Student: Which surface of the target, a GRAM domain-containing protein from Bacillus, does this nanobody cover?

Target sequence: MGLKEQAMKDFQEKISSTECIQGMITTYYEIQNGVSGLVGIANANSTPVKGILAYTEQQLLFYSEILGNLPISLQIPYYQINKIKETKHVFALFKTFPAIAVFHQEQEIFTTLGNEEEFIRLQAFFEKIKLISTN

Starting nanobody: QVQLVESGGGLVQAGGSLRLSCAASGFTSRILPYYWYRQAPGKEREWVAAIAAETGTTRYADSVKGRFTISRDNAKNTVYLQMNSLKPEDTAVYYCNVIAQTPSGRLYAYWGQGTQVTVSA

Predicted starting complex, target first:
């Protein structure tokens, strides 16, 4: 069973009966490093995880399976989003790629790891969300 | 404050065993999985094993199946990696990794500093 099929099952369990998935795209999500009490930590940046990003009338949804087939998901209602912008972000091994940052309480980073054609599609995905969430 | 501290690494002869520990402390977030990764000199970091914190479901990389066993002690927030039948190619720095989730659903990754395992021929 493919990642998109598993993501759709997860999303359908989480959206309301009147809510519809209006679009989906494959992207990479950066799990941010948490604050550690270890002094001088130069932890390797987290490797971005491949997943499915989707949107509805009310929210952004993300689904992935992290290594070991453990599912993870995010729900970000539009009313919690302050800003969506493009940025250049530093990832694992000090590689910098174009990314879309979604700001709510903190930032969520989505990227296509330098693939230009995929990034154009990711930009278009988020332009639709900006139109929906302009209120 | 959140800490992950690995221990149990060392020098061992091929065919020997080691048990690694990773003590997790200071977490106020829900721990989802524990992972072990390893990185040999000049190679990319590779996944070794995973255990789901709540269900105890385990997964292993093909290169270690049947030789390594991951386990956890919920009372101590500690994960273990029992490594048996060690081979020279198991030589690496071994890292503990945790993904935790806040009540708002935000995910955070935490990494330990690593512990060296060296397997001599």
């Amino acid at each position: 069973m493919g990642l998109k099929e598993q993501a759709m099952k997860d999303f359908q369990e989480k959206i309301s009966s009147t809510e519809c998935i209006q679009g989906m795209i494959t992207t990479y999500y950066e799990i941010q490093n948490g604050v550690s009490g270890l002094v001088g930590i130069a932890n390797a940046n987290s490797t971005p995880v491949k997943g499915i990003l989707a949107y509805t009338e009310q929210q952004l949804l993300f689904y992935s399976e992290i290594l070991g087939n453990l599912p993870i998901s995010l729900q970000i209602p539009y009313y919690q989003i302050n800003k969506i912008k493009e940025t250049k972000h530093v990832f694992a091994l000090f590689k910098t790629f174009p990314a879309i940052a979604v700001f709510h309480q903190e930032q969520e980073i989505f990227t296509t790891l330098g693939n230009e054609e995929e990034f154009i599609r990711l930009q278009a995905f988020f332009e639709k969300i900006k139109l929906i969430s302009t209120n | 404050q959140v800490q992950l501290v690995e221990s149990g690494g060392g020098l061992v002869q091929a065919g020997g065993s080691l048990r690694l520990s990773c003590a997790a402390s200071g977490f106020t977030s829900r721990i989802l999985p524990y992972y072990w990764y390893r990185q040999a000199p000049g190679k990319e970091r590779e996944w070794v094993a995973a255990i789901a914190a709540e269900t105890g479901t385990t997964r292993y990389a093909d290169s270690v199946k049947g030789r390594f066993t991951i386990s956890r002690d919920n009372a101590k927030n500690t994960v273990y990696l029992q490594m048996n039948s060690l081979k020279p190619e198991d030589t690496a720095v071994y890292y503990c990794n945790v993904i935790a989730q806040t009540p708002s659903g935000r995910l955070y990754a935490y990494w330990g500093q690593g512990t060296q395992v060296t397997v001599s021929a």

Tutor: It covers a glycine-rich target loop around I31 to G37, a hydrophobic patch of I66, L67, L70 and I72, and an acidic edge at E106 and E108. Numbering is sequential along each chain, with no antibody scheme. All structures here are modelled, so every effect on binding is a prediction rather than a measurement.

Student: Are Y108->S and Y110->N, together in the binder's CDR3, likely to harm binding?

Tutor: Yes, the mutant is predicted to be far worse. Binder Y108 originally rests against target Q32 and G34, and Y110 against G34. With small polar replacements, no reliable binding arrangement emerges. Glycine leaves backbone exposed for a ring to cover, so losing that cover may matter, but neither mutation can be blamed individually. We keep the starting sequence as the working design.

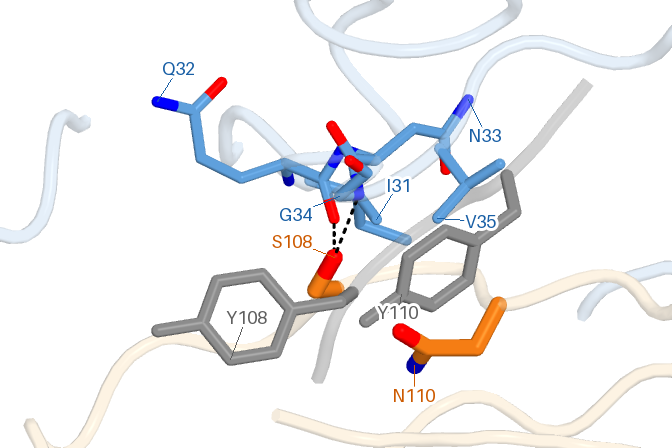
Binder Y108->S and Y110->N beside target I31 to V35, with old side chains gray, new ones orange and target residues blue. The close-ups each come from a single predicted structure, whose polar contacts are dashed; the text goes by what most predictions agree on, which may be fewer bonds.

Student: Hypothetically, would P33->A in CDR1 with L107->Y in CDR3 make binding worse or better?

Tutor: Better, in the prediction. Binder L107 meets only target I72, whereas tyrosine also reaches L74 and hydrogen-bonds to the S73 backbone. Binder A33 merely grazes the hydrophobic patch where proline sat against I66 and L70. The tyrosine's reach is a plausible explanation, though this pair doesn't isolate it. Both mutations enter the working design.

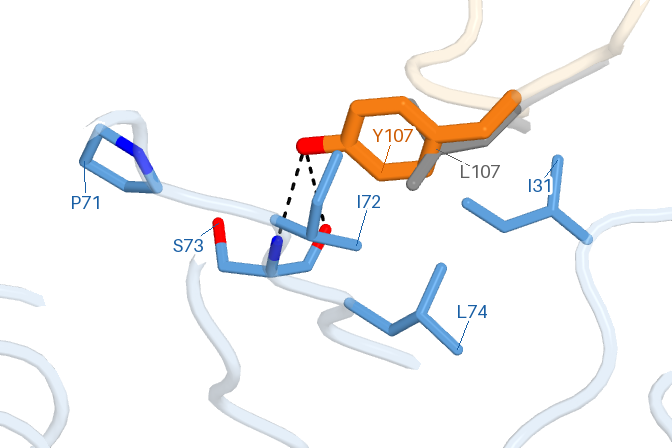
Binder L107->Y with target I31 and P71 to L74.

Student: Is A33->L with R106->K bad news for binding?

Tutor: No, the predicted news is neutral. Binder L33 restores contact with target I66 and L70. In CDR3, lysine keeps arginine's salt bridge to target E108, loses the one to E106 and adds a hydrogen bond to Q32. The effects may be small or may cancel, and neither mutation is kept.

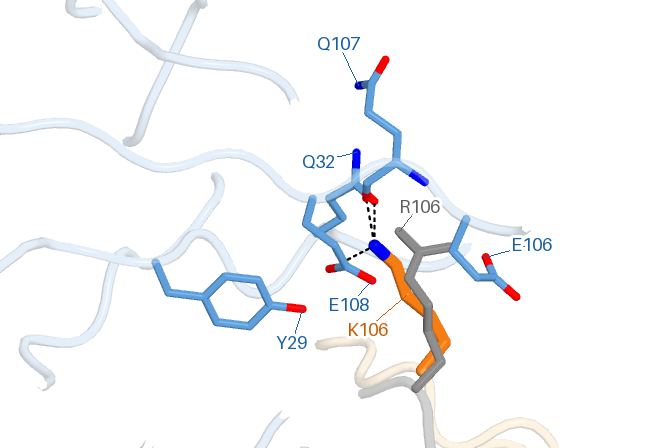
Binder R106->K with target Q32 and E106 to E108.

Student: Does Y108->S alone make the association less stable?

Tutor: No, predicted stability is about the same. Serine only brushes target I31, Q32 and G34, where tyrosine lay against G34. This ring seems dispensable, which casts suspicion on Y110->N in the earlier pair, although the background has since changed. The working design keeps Y108.

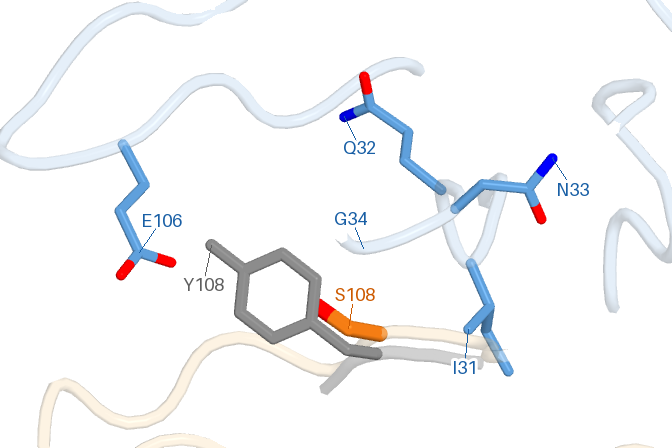
Binder Y108->S with target I31 to G34 and E106.

Student: Is L32->V in CDR1, combined with Y107->F, likely to be harmful?

Tutor: Yes, likely harmful. Binder L32 lightly touches target L70 and I72, while valine settles against L70 only. Phenylalanine at 107 keeps target I72 and gains P71, but loses L74 and the hydrogen bond to the S73 backbone. Either mutation could be responsible, and both are set aside.

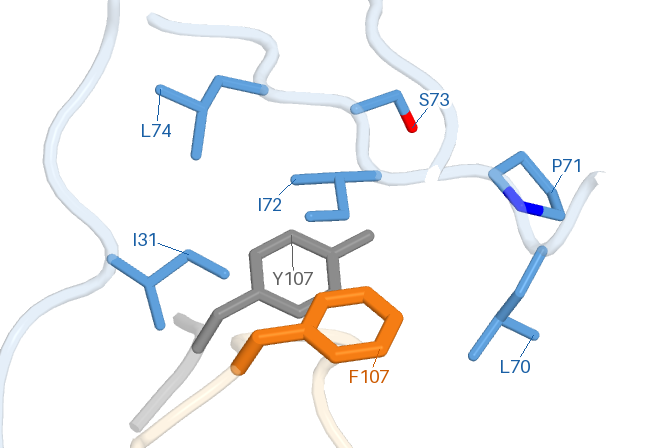
Binder Y107->F, modelled alongside L32->V, with target I31 and L70 to L74.

Student: Would A33->L with Y110->F make this a worse binder or a better one?

Tutor: Far worse, by prediction. The model finds no convincing placement, so there are no new contacts to compare with binder A33 near the hydrophobic patch and Y110 on target G34. Since A33->L was tolerated in another pair, I suspect position 110, though the combination could be the problem. Neither is adopted.

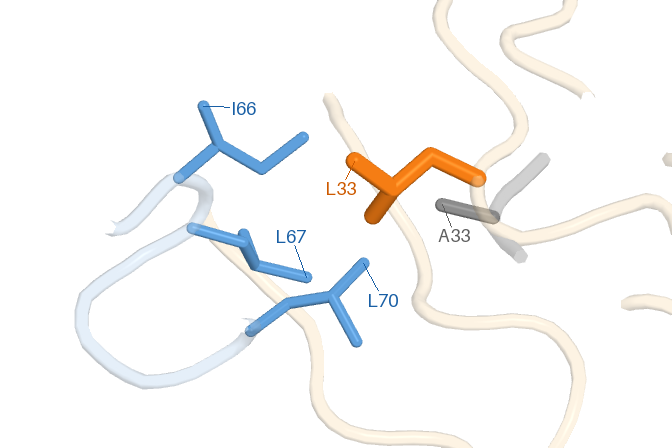
Binder A33->L with target I66, L67 and L70.

Student: Is Y107->F by itself bad news?

Tutor: No, it is expected to be neutral. The hydrogen bond to the target S73 backbone and the L74 contact disappear, but the ring lies against P71, I72 and S73. The hydroxyl therefore looks optional, and L32->V becomes the likelier cause of the earlier decline. Tyrosine stays.

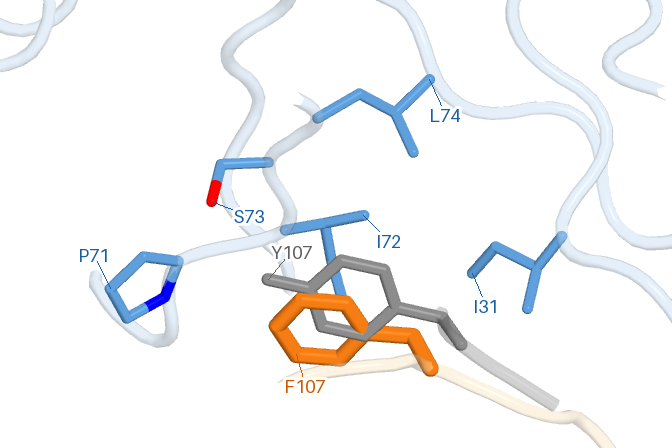
Binder Y107->F with target I31 and P71 to L74.

Student: Do Y108->K and A109->Q together destabilize the association?

Tutor: No, it is predicted to become more stable. Binder K108 keeps the contact with target G34, adds Q32 and forms a salt bridge with E106. Binder Q109 retains alanine's backbone hydrogen bonds to target Q32 and G34, while also contacting I31 and N33 and hydrogen-bonding to S46 and the I31 backbone. Long polar side chains seem to suit this spot between exposed backbone and an acidic edge. The credit can't be divided, and both join the working design.

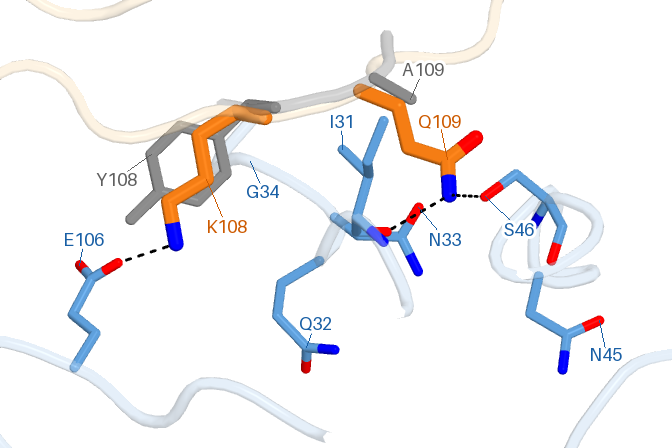
Binder Y108->K and A109->Q with target I31 to G34, S46 and E106.

Student: Is Y110->W likely to hurt binding?

Tutor: No, it is likely neutral. Tyrosine lies against target G34 and V35; tryptophan covers G34 and S36 and hydrogen-bonds to the V35 backbone. Both are rings bearing a hydrogen-bond donor, unlike phenylalanine, which might explain the tolerance, although tyrosine shows no such bond here. We retain Y110.

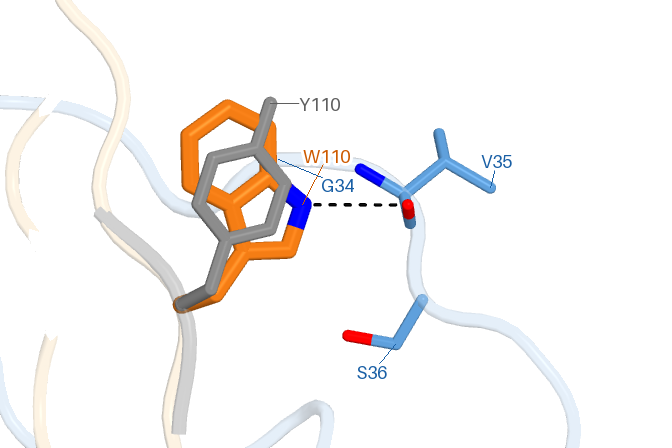
Binder Y110->W with target G34, V35 and S36.

Student: Would R59->D in CDR2 make binding worse or better?

Tutor: Neither, according to the model. Arginine leans on target L67, which the shorter aspartate hardly reaches. Elsewhere, binder Y35 loses L67 and binder E44 gains a salt bridge to target K95. Charge at 59 seems to matter little beside a leucine, and the working design is unchanged.

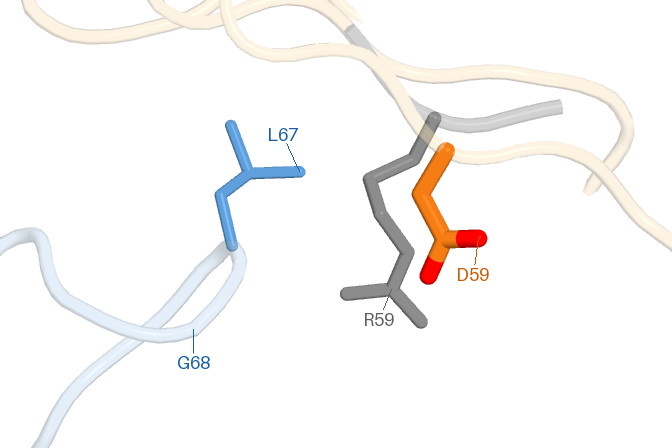
Binder R59->D with target L67 and G68.

Student: Is Y107->L bad news for binding?

Tutor: Yes, predicted binding suffers badly. Tyrosine now spans target I31, I72, S73 and L74 and bonds to the S73 backbone, whereas leucine reaches only I72. Since phenylalanine was tolerated earlier, the broad aromatic ring is probably what counts. This also supports L107->Y as the source of the gain when it arrived with P33->A. Y107 remains.

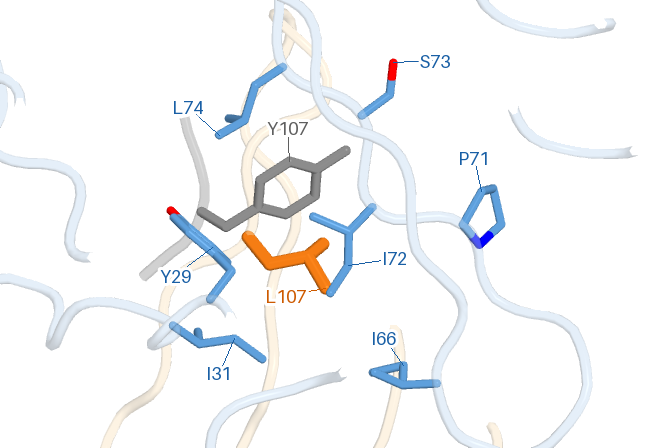
Binder Y107->L with target I31 and P71 to L74.

Student: Does I51->L in CDR2 make the complex less stable?

Tutor: Yes, it is computed to be less stable. Both side chains make only glancing contact with target L67, so the contacts don't explain the result. Different branching might disturb the nanobody's own packing, but that is a guess. We keep I51.

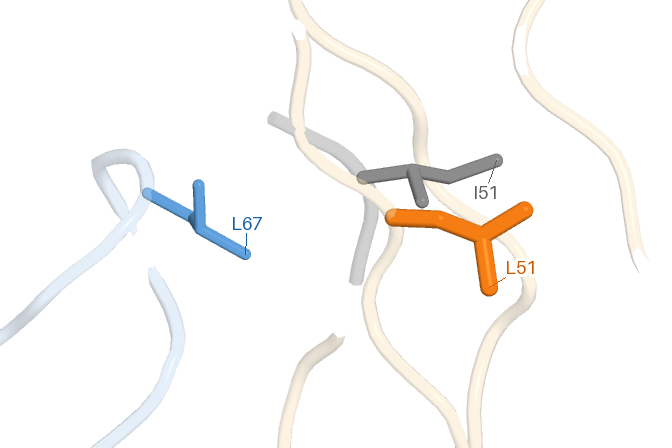
Binder I51->L with target L67.

Student: Is S104->D in CDR3 likely to be harmful?

Tutor: No, likely neutral. Serine has no consistent contact with the target, and aspartate just skims target Q105. The added charge finds no salt-bridge partner, which may be why little changes. S104 stays.

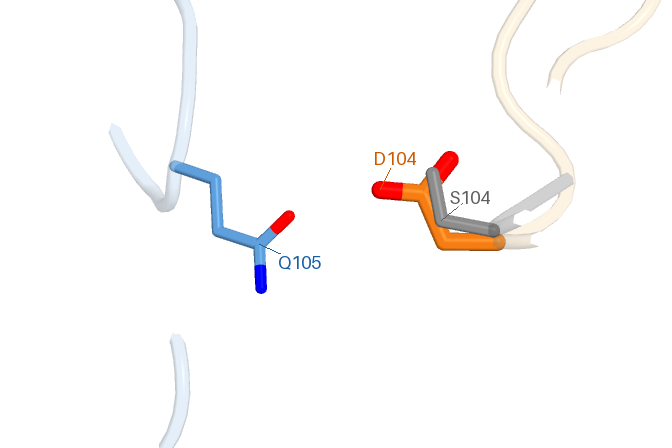
Binder S104->D with target Q105.

Student: Hypothetically, would A33->G with G105->N in CDR3 bind worse or better?

Tutor: Far worse, the model suggests. Binder G33 keeps only a faint contact with target L70, giving up I66 and L67. N105 grazes target S73 and L74 much as glycine did, and binder I99 loses target I31. Adding or removing glycine changes the shapes a loop can adopt, so either loop could be unsettled. Both mutations are discarded.

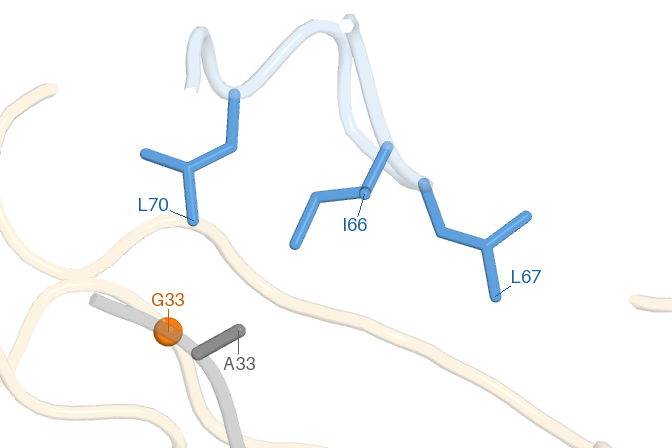
Binder A33->G with target I66, L67 and L70.

Student: Is R106->S bad news for binding?

Tutor: No, good news: predicted binding rises. Arginine forms salt bridges with target E106 and E108 and contacts H104, while serine hydrogen-bonds to both glutamates. Meanwhile, binder S104 gains contact with target Q105 and a hydrogen bond to E106, and binder Y107 reaches target Y29. The smaller side chain may let CDR3 settle closer, outweighing the lost charge pairing. S106 enters the working design.

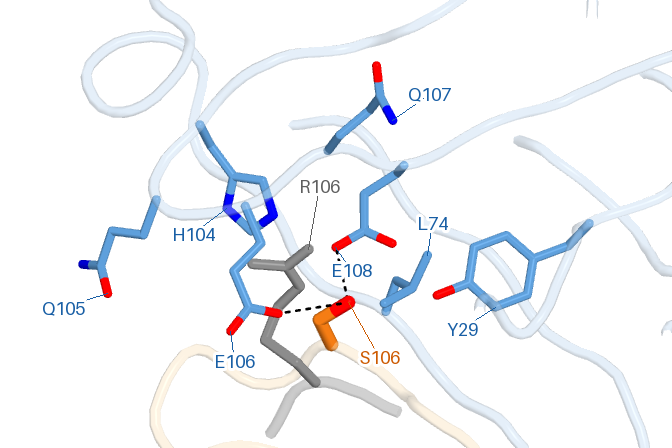
Binder R106->S with target Y29, L74 and H104 to E108.

Student: Which design comes out best overall?

Tutor: The one carrying P33->A, R106->S, L107->Y, Y108->K and A109->Q. It is predicted to bind far better than the starting nanobody, with a confidently modelled interface.

Final sequence: QVQLVESGGGLVQAGGSLRLSCAASGFTSRILAYYWYRQAPGKEREWVAAIAAETGTTRYADSVKGRFTISRDNAKNTVYLQMNSLKPEDTAVYYCNVIAQTPSGSYKQYWGQGTQVTVSA

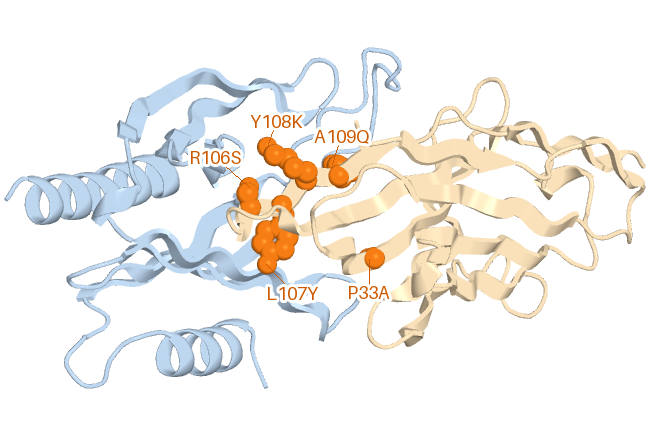
The whole final complex, with the target pale blue, the binder pale orange and side chains that differ from the start as orange spheres.

Student: What does this target want from a binder?

Tutor: The predictions favor an interface carried mainly by CDR3. Binder position 107 needs an aromatic ring against target I72 and its neighbours, with the hydroxyl optional. At 106, small polar serine suits target E106 and E108 better than arginine does. K108 and Q109 are favored as a pair along the target's I31 to G34 loop, though the lysine's salt bridge is absent from the final model, while the backbone hydrogen bonds from 109 persist. Position 110 takes tyrosine or tryptophan over target G34. Outside CDR3, binder L32 and Y35 cover target L70 and L67.

The predictions argue against leucine at binder 107 or 51, and against pairing glycine at 33 with asparagine at 105. Valine at 32 and asparagine or phenylalanine at 110 also look risky, although each appears only alongside another mutation.